# Mutating an antibody Fv against a DUF3540 protein

Target, a DUF3540 domain-containing protein from Myxococcota (possibly one domain of it): MSDSSASSEGARGAHLAWAKGGTAELVSLADDAIVLRSTTPAPPGARLEATFEGRAVKIKSHGTHKEADGSFTLKGRLVDANRELRDALARVAQGVG

Starting Fv: VH: QVQLQESGPGLVAPSQSLSITCTVSGFSLTSYDINWVRQPPGKGLEWLGMIWDGGGTDYNSALKSRLSISKDNSKSQVFLKMNSLHTDDTARYYCARDDGDDRDYWGQGTTVTVSS VL: DIVLTQSPASLSASVGETVTITCRASGNIYGLLAWYQQKQGKSPQLLVYYTSKLADGVPSRFSGSGSGTQYSLKINSLQPDDFGSYYCQHSHDFPWTFGGGTKLEIK

The two are predicted to dock like this:
Amino acid sequence: MSDSSASSEGARGAHLAWAKGGTAELVSLADDAIVLRSTTPAPPGARLEATFEGRAVKIKSHGTHKEADGSFTLKGRLVDANRELRDALARVAQGVG
Amino acid sequence: QVQLQESGPGLVAPSQSLSITCTVSGFSLTSYDINWVRQPPGKGLEWLGMIWDGGGTDYNSALKSRLSISKDNSKSQVFLKMNSLHTDDTARYYCARDDGDDRDYWGQGTTVTVSS
Amino acid sequence: DIVLTQSPASLSASVGETVTITCRASGNIYGLLAWYQQKQGKSPQLLVYYTSKLADGVPSRFSGSGSGTQYSLKINSLQPDDFGSYYCQHSHDFPWTFGGGTKLEIK
């Protein structure tokens, strides 16, 4: 139970649409390390493609963990992201849109 | 052309260490992960572990205490080391690229026999 | 660790027949399952990933299906080049494990 940060969890809001179907909500971004809440699982090592606000997003999966609500927490790394994409994702992760 | 090729010692005595080199070409080790898989004679495939493009590793839980995977990105080489060899470590050892749309790039394998 | 149980361990079939190989997982792998073909004396080659997606260059007479803990590989209209061994592998959580294999012999 990591309840010490519960009141700050409301900063999430962005949705990524996976190219192969399903969606994800951005949880955090630090440098290239990205955490998402996804409707679909992905194996470690997978190369994932999505769109975010009309921009292409590429993510290297570090695997998914099934959550009690049926969603998956996906950890991964941004691949080949330009500054505009990084800034857009960072603003959403911080709750600034 | 994506290629992987394993090079190993052939014959090793029990209790010694095994070192195998996987040399890759046609792609960068900073962009792809490399898996190690072995196959004992006449038996099935066993996943040994993986080194990530960033250098982290994950191992088969049963073998983790004896395994070490490392790489040299500038030489396009990945290294498998296994300590404390037993005769049942006799196998053909493969490295494989296991990422992206083309998940079917395996080396030809190298046979290692552990015998006194 | 997830254990994958393949069946049958071996089978013989004639050219032109249809065969099905099964892979049962000891826990849910959420469709993160691949099939590999290994011909005699050769390295494994990817046939199917994510349960049902064919790898590049794999003929459509191969098809994969399944969900949860139950998965299958179907080979329609067997060709002489199809004999060899077939392995399933999951990629859900580490360690990634293979099934025990199915040896397909052509009569």

The site combines a loop, Pro41-Ala42-Pro43-Pro44, with strands carrying Arg47, Lys60, Lys66, Phe72 and Arg77. Initially the light chain (LC) covers the prolines while the heavy chain (HC) mostly faces basic residues. Antibody residues are marked HC or LC and numbered sequentially along each chain; unmarked residues are the target's.

All structures and binding effects here are computed, not measured. Each round mutates the baseline, the best design so far.

## Round 1

Against the baseline, HC Asp53 to Ile with LC Tyr30 to Asp is predicted to leave a far poorer binder. HC Asp53 salt-bridges Lys60 and Arg77, which isoleucine cannot do, and LC Tyr30 lies against Pro41, Lys66 and Phe72. The variant has no reliable pose, and either loss could be responsible.

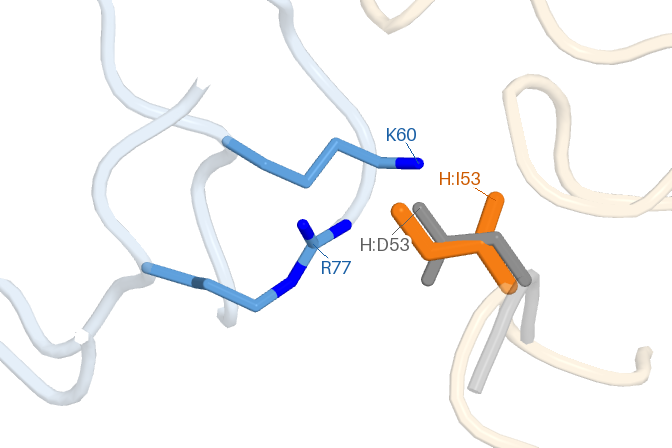
HC Asp53 to Ile overlaid on the baseline pose near Lys60 and Arg77, with the old side chain gray, the new orange and target residues blue. Throughout, dashed lines are the polar contacts of just the one model drawn; only those that persist from model to model count as bonds in the text.

## Round 2

For LC Tyr30 to Arg with LC Phe94 to Val, predicted binding is greatly weakened. No convincing complex emerges. Arginine would bring positive charge near Lys66, while valine offers Pro44 less surface than the ring it replaces.

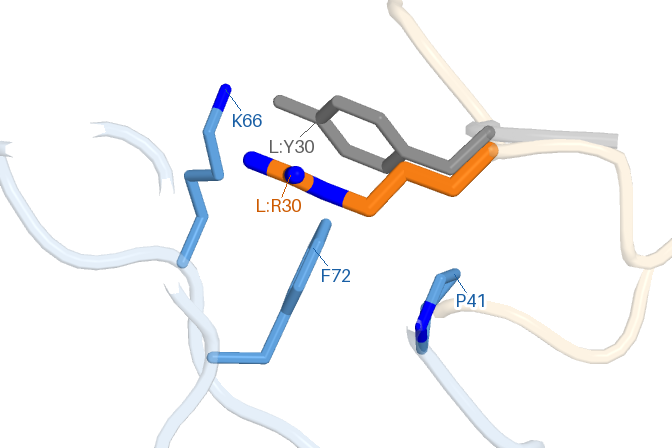
LC Tyr30 to Arg overlaid on the baseline pose, with Pro41, Lys66 and Phe72.

## Round 3

The complex bearing HC Tyr32 to Glu and HC Asp33 to Gly is likely much looser than the baseline. These remove a ring resting on Arg47 and a salt bridge to Lys60. Glutamate might in principle pair with Arg47, but the model cannot place this variant with confidence.

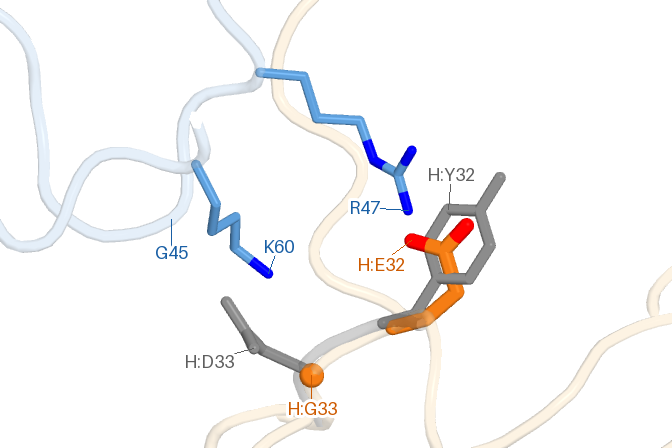
HC Tyr32 to Glu and HC Asp33 to Gly overlaid on the baseline pose, with Gly45, Arg47 and Lys60.

## Round 4

With HC Tyr32 to Gln and LC Tyr30 to Lys, the predicted hold on the target loosens sharply. Both rings leave their contacts, and the pose becomes uncertain. As in round 2, a positive charge near Lys66 is a plausible liability.

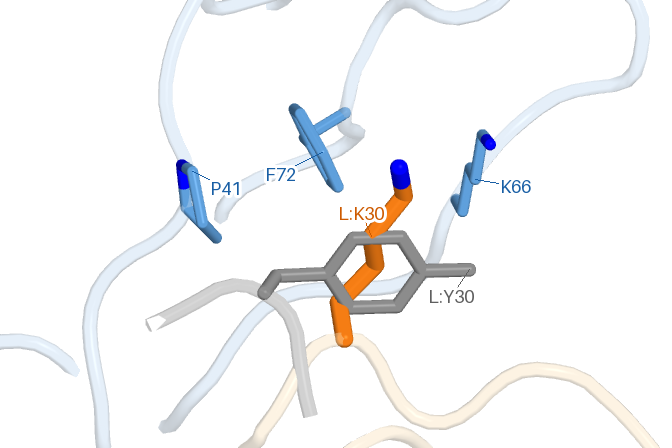
LC Tyr30 to Lys, with Pro41, Lys66 and Phe72.

## Round 5

LC Tyr30 to Ser with LC Ser91 to Leu is predicted to give a better binder. LC Ser30 keeps Pro41 and Phe72 but loses Lys66. Where LC Ser91 only grazed Pro43 and Pro44, leucine packs against Pro43. That nonpolar contact could explain the gain, though neither mutation is tested alone. Both enter the baseline.

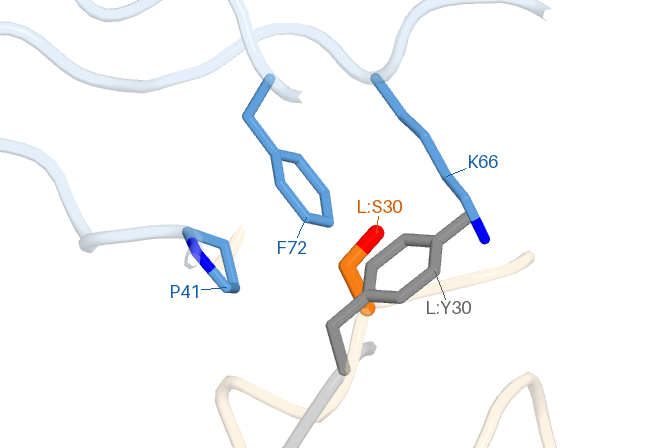
LC Tyr30 to Ser, with Pro41, Lys66 and Phe72.

## Round 6

Predicted binding after HC Asp53 to Asn and LC Leu32 to Asp falls far below the baseline, with no dependable pose. Asparagine lacks the charge that pairs with Lys60. LC Leu32 covers Pro41, Ala42 and Pro43, a surface offering little to compensate a buried carboxylate.

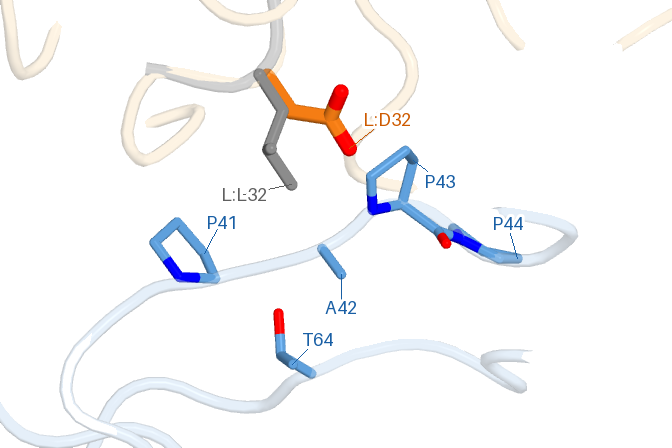
LC Leu32 to Asp overlaid on the baseline pose, with Pro41, Ala42, Pro43, Pro44 and Thr64.

## Round 7

The complex with LC Leu91 to Phe and LC Trp96 to Leu is likely looser. LC Phe91 still meets Pro43, but LC Leu96 loses the tryptophan's contact with Pro44. Aromatic faces pack well on proline, so the missing ring is the more obvious suspect.

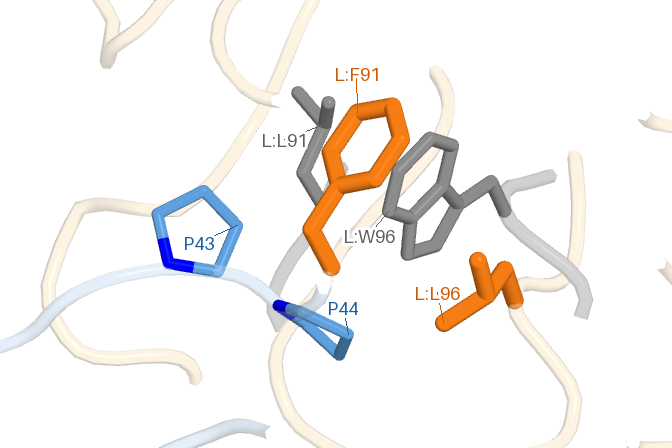
LC Leu91 to Phe and LC Trp96 to Leu, with Pro43 and Pro44.

## Round 8

With HC Ser31 to Thr and LC Leu32 to Asp, the modelled hold is far weaker and the pose unresolved. HC Ser31 hydrogen-bonds to Arg47 through backbone, which threonine should also allow. Suspicion falls on LC Asp32, shared with round 6.

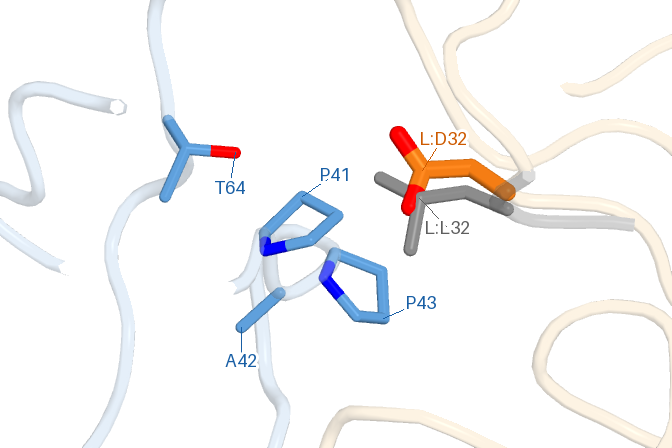
LC Leu32 to Asp overlaid on the baseline pose, with Pro41, Ala42, Pro43 and Thr64.

## Round 9

HC Ser31 to Asp with LC Trp96 to Phe is predicted to make a better binder. The backbone hydrogen bond to Arg47 persists, as does packing on Pro44, so the contacts alone don't explain the gain. Added negative charge near Arg47 or a better-fitting ring may contribute. Both mutations are carried forward.

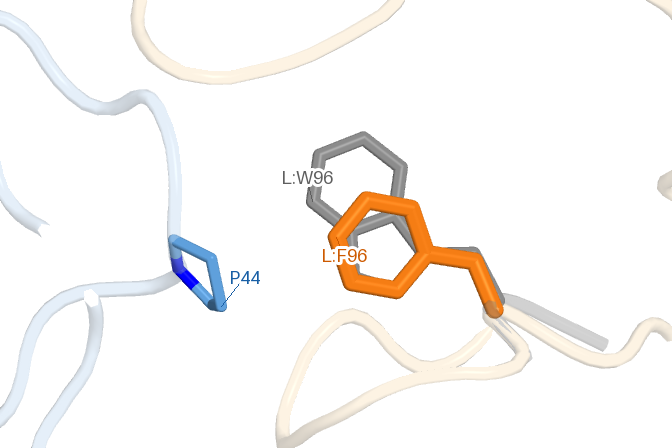
LC Trp96 to Phe, with Pro44.

## Round 10

For HC Gly54 to Ile, HC Asp101 to Ser and LC Ser30 to Tyr, predicted binding is about unchanged. HC Ile54 gains packing on Arg77, and LC Tyr30 recovers Lys66. However, HC Ser101 gives up a salt bridge to Lys20, and the bridge from HC Asp53 to Lys60 also disappears. Gains and losses may cancel; the baseline stands.

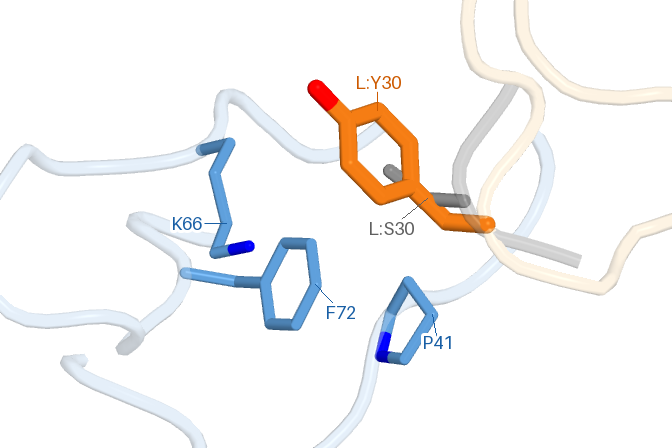
LC Ser30 to Tyr, with Pro41, Lys66 and Phe72.

## Round 11

The complex carrying HC Tyr32 to Gln and LC Asn28 to His is likely much the same as the baseline, which stays. HC Gln32 only brushes Arg47, LC His28 loses a faint contact with Lys66, and LC Ser30 slips off Pro41. This tolerance of HC Gln32 points toward LC Lys30 as the problem in round 4, although the background differs.

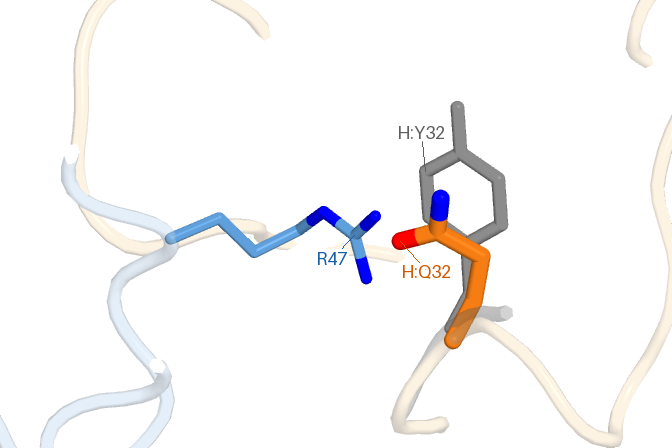
HC Tyr32 to Gln, with Arg47.

## Round 12

With LC Ser30 to Ile and LC Phe96 to Tyr, the predicted hold loosens greatly. Yet LC Ile30 adds Thr64 and Lys66 to Pro41 and Phe72, and LC Tyr96 keeps its packing on Pro44 while hydrogen-bonding to that residue's backbone. These contacts do not account for the loss.

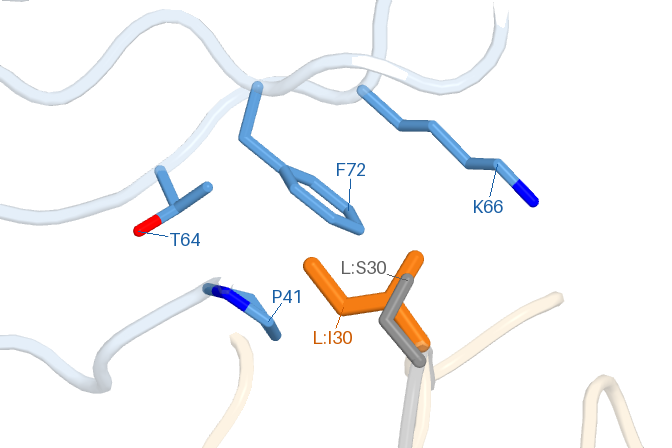
LC Ser30 to Ile, with Pro41, Thr64, Lys66 and Phe72.

## Round 13

LC Leu32 to Phe with LC Phe96 to Tyr is predicted to leave a much poorer binder, without a trustworthy pose. Phenylalanine may crowd the Pro41 to Pro43 stretch that leucine covers. LC Tyr96 also recurs from round 12, suggesting its hydroxyl is poorly accommodated beside Pro44.

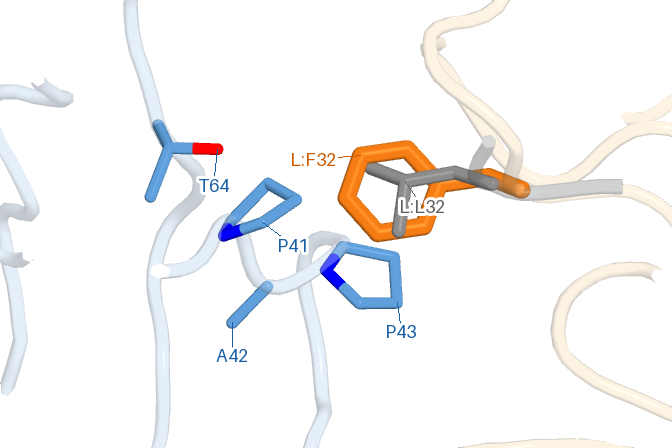
LC Leu32 to Phe, with Pro41, Ala42, Pro43 and Thr64.

## Round 14

For HC Gly54 to Ile, HC Asp104 to Ala and LC Ser30 to Tyr, predicted binding improves, and all three join the baseline. As in round 10, HC Ile54 gains Arg77 and LC Tyr30 regains Lys66, but now the salt bridges to Lys20 and Lys60 survive. That may be the difference, though HC position 104, without steady target contact before or after, could act indirectly.

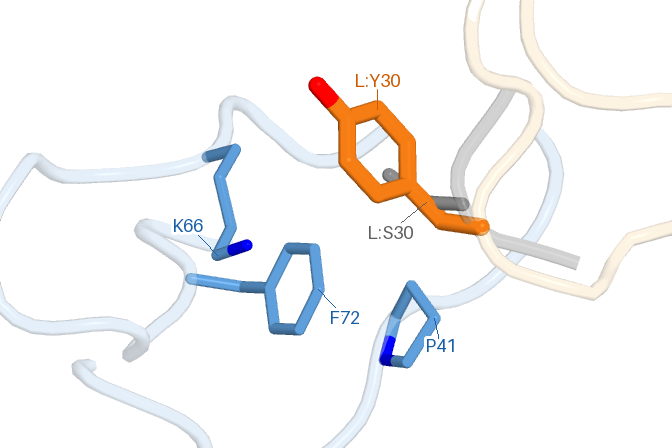
LC Ser30 to Tyr, with Pro41, Lys66 and Phe72.

## Round 15

The complex bearing HC Asp33 to Trp, HC Asp102 to Trp and LC Leu32 to Ile is likely far looser, and its pose is unclear. Bulky rings replace a salt bridge to Lys60 and a marginal contact with Lys20, while isoleucine reshapes the side chain covering Pro41 to Pro43. As in round 3, losing HC Asp33 is a plausible cause.

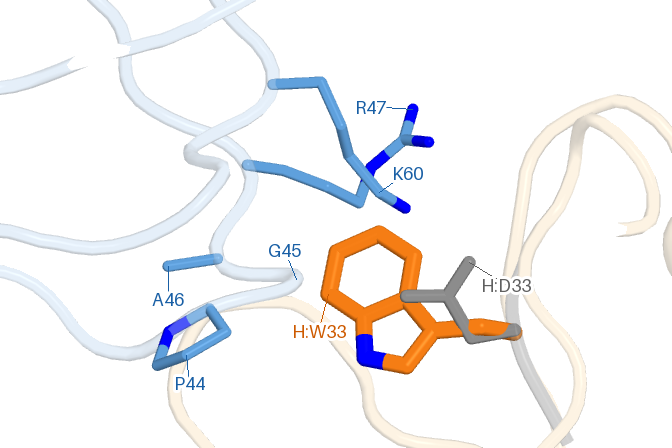
HC Asp33 to Trp overlaid on the baseline pose, with Pro44, Gly45, Ala46, Arg47 and Lys60.

## Round 16

With HC Ile54 to Asp, HC Asp99 to Tyr and LC Asp93 to Met, the predicted hold loosens markedly. HC Asp54 trades packing for a salt bridge with Arg77, HC Tyr99 still lies against Arg47, and LC Met93 loses a slight contact with Pro44. Elsewhere HC Tyr32 leaves Arg47, and LC Leu32 leaves Pro41 and Ala42, suggesting a disturbance that outweighs the new bridge.

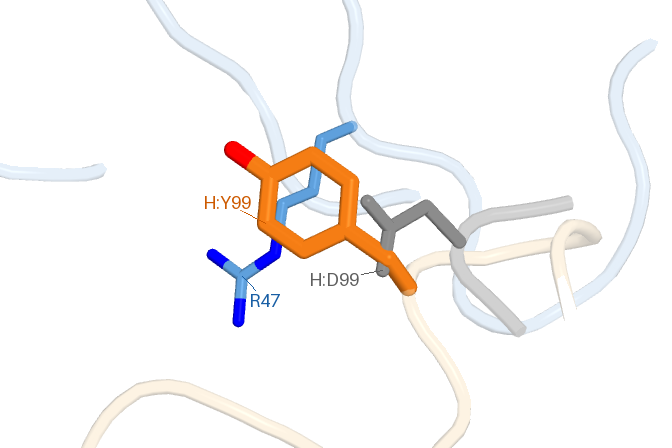
HC Asp99 to Tyr, with Arg47.

## What this target wants

The best design comes from round 14, with a confidently modelled interface and far better predicted binding than the start. It carries HC Asp31, Ile54 and Ala104 and LC Leu91 and Phe96, with LC Tyr30 restored.

Final Fv: VH: QVQLQESGPGLVAPSQSLSITCTVSGFSLTDYDINWVRQPPGKGLEWLGMIWDIGGTDYNSALKSRLSISKDNSKSQVFLKMNSLHTDDTARYYCARDDGDDRAYWGQGTTVTVSS VL: DIVLTQSPASLSASVGETVTITCRASGNIYGLLAWYQQKQGKSPQLLVYYTSKLADGVPSRFSGSGSGTQYSLKINSLQPDDFGSYYCQHLHDFPFTFGGGTKLEIK

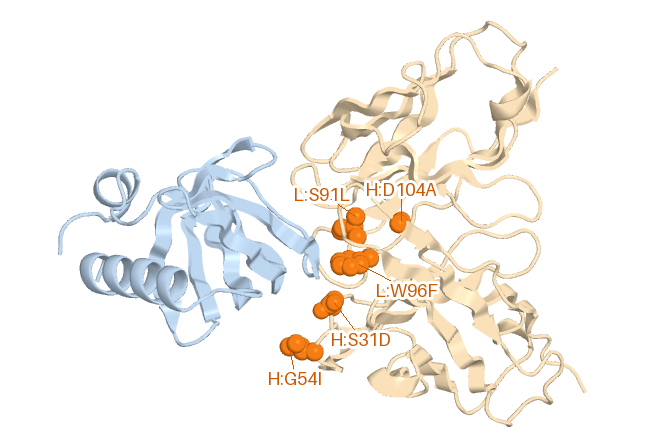
The final complex, target pale blue and binder pale orange, with side chains that differ from the start as orange spheres.

The predictions favor nonpolar cover for the proline loop: LC Leu32 across Pro41 to Pro43, LC Tyr50 and Leu91 on Pro43, and LC Phe94 and Phe96 on Pro44. HC Trp52, never varied, spans Pro44, Gly45, Lys60 and His62. LC position 30 accommodates tyrosine or serine beside Pro41 and Phe72.

Facing the basic residues, they favor carboxylates: HC Asp33 for Lys60, HC Asp53 for Lys60 and Arg77, and HC Asp101 for Lys20. HC Asp31, Tyr32 and Asp99 surround Arg47, and HC Ile54 packs on Arg77.

They argue against charge at LC position 30, replacing LC Leu32, HC Asp33 or HC Asp53, and leucine or tyrosine at LC position 96. Because mutations always came in combination, each preference remains an inference.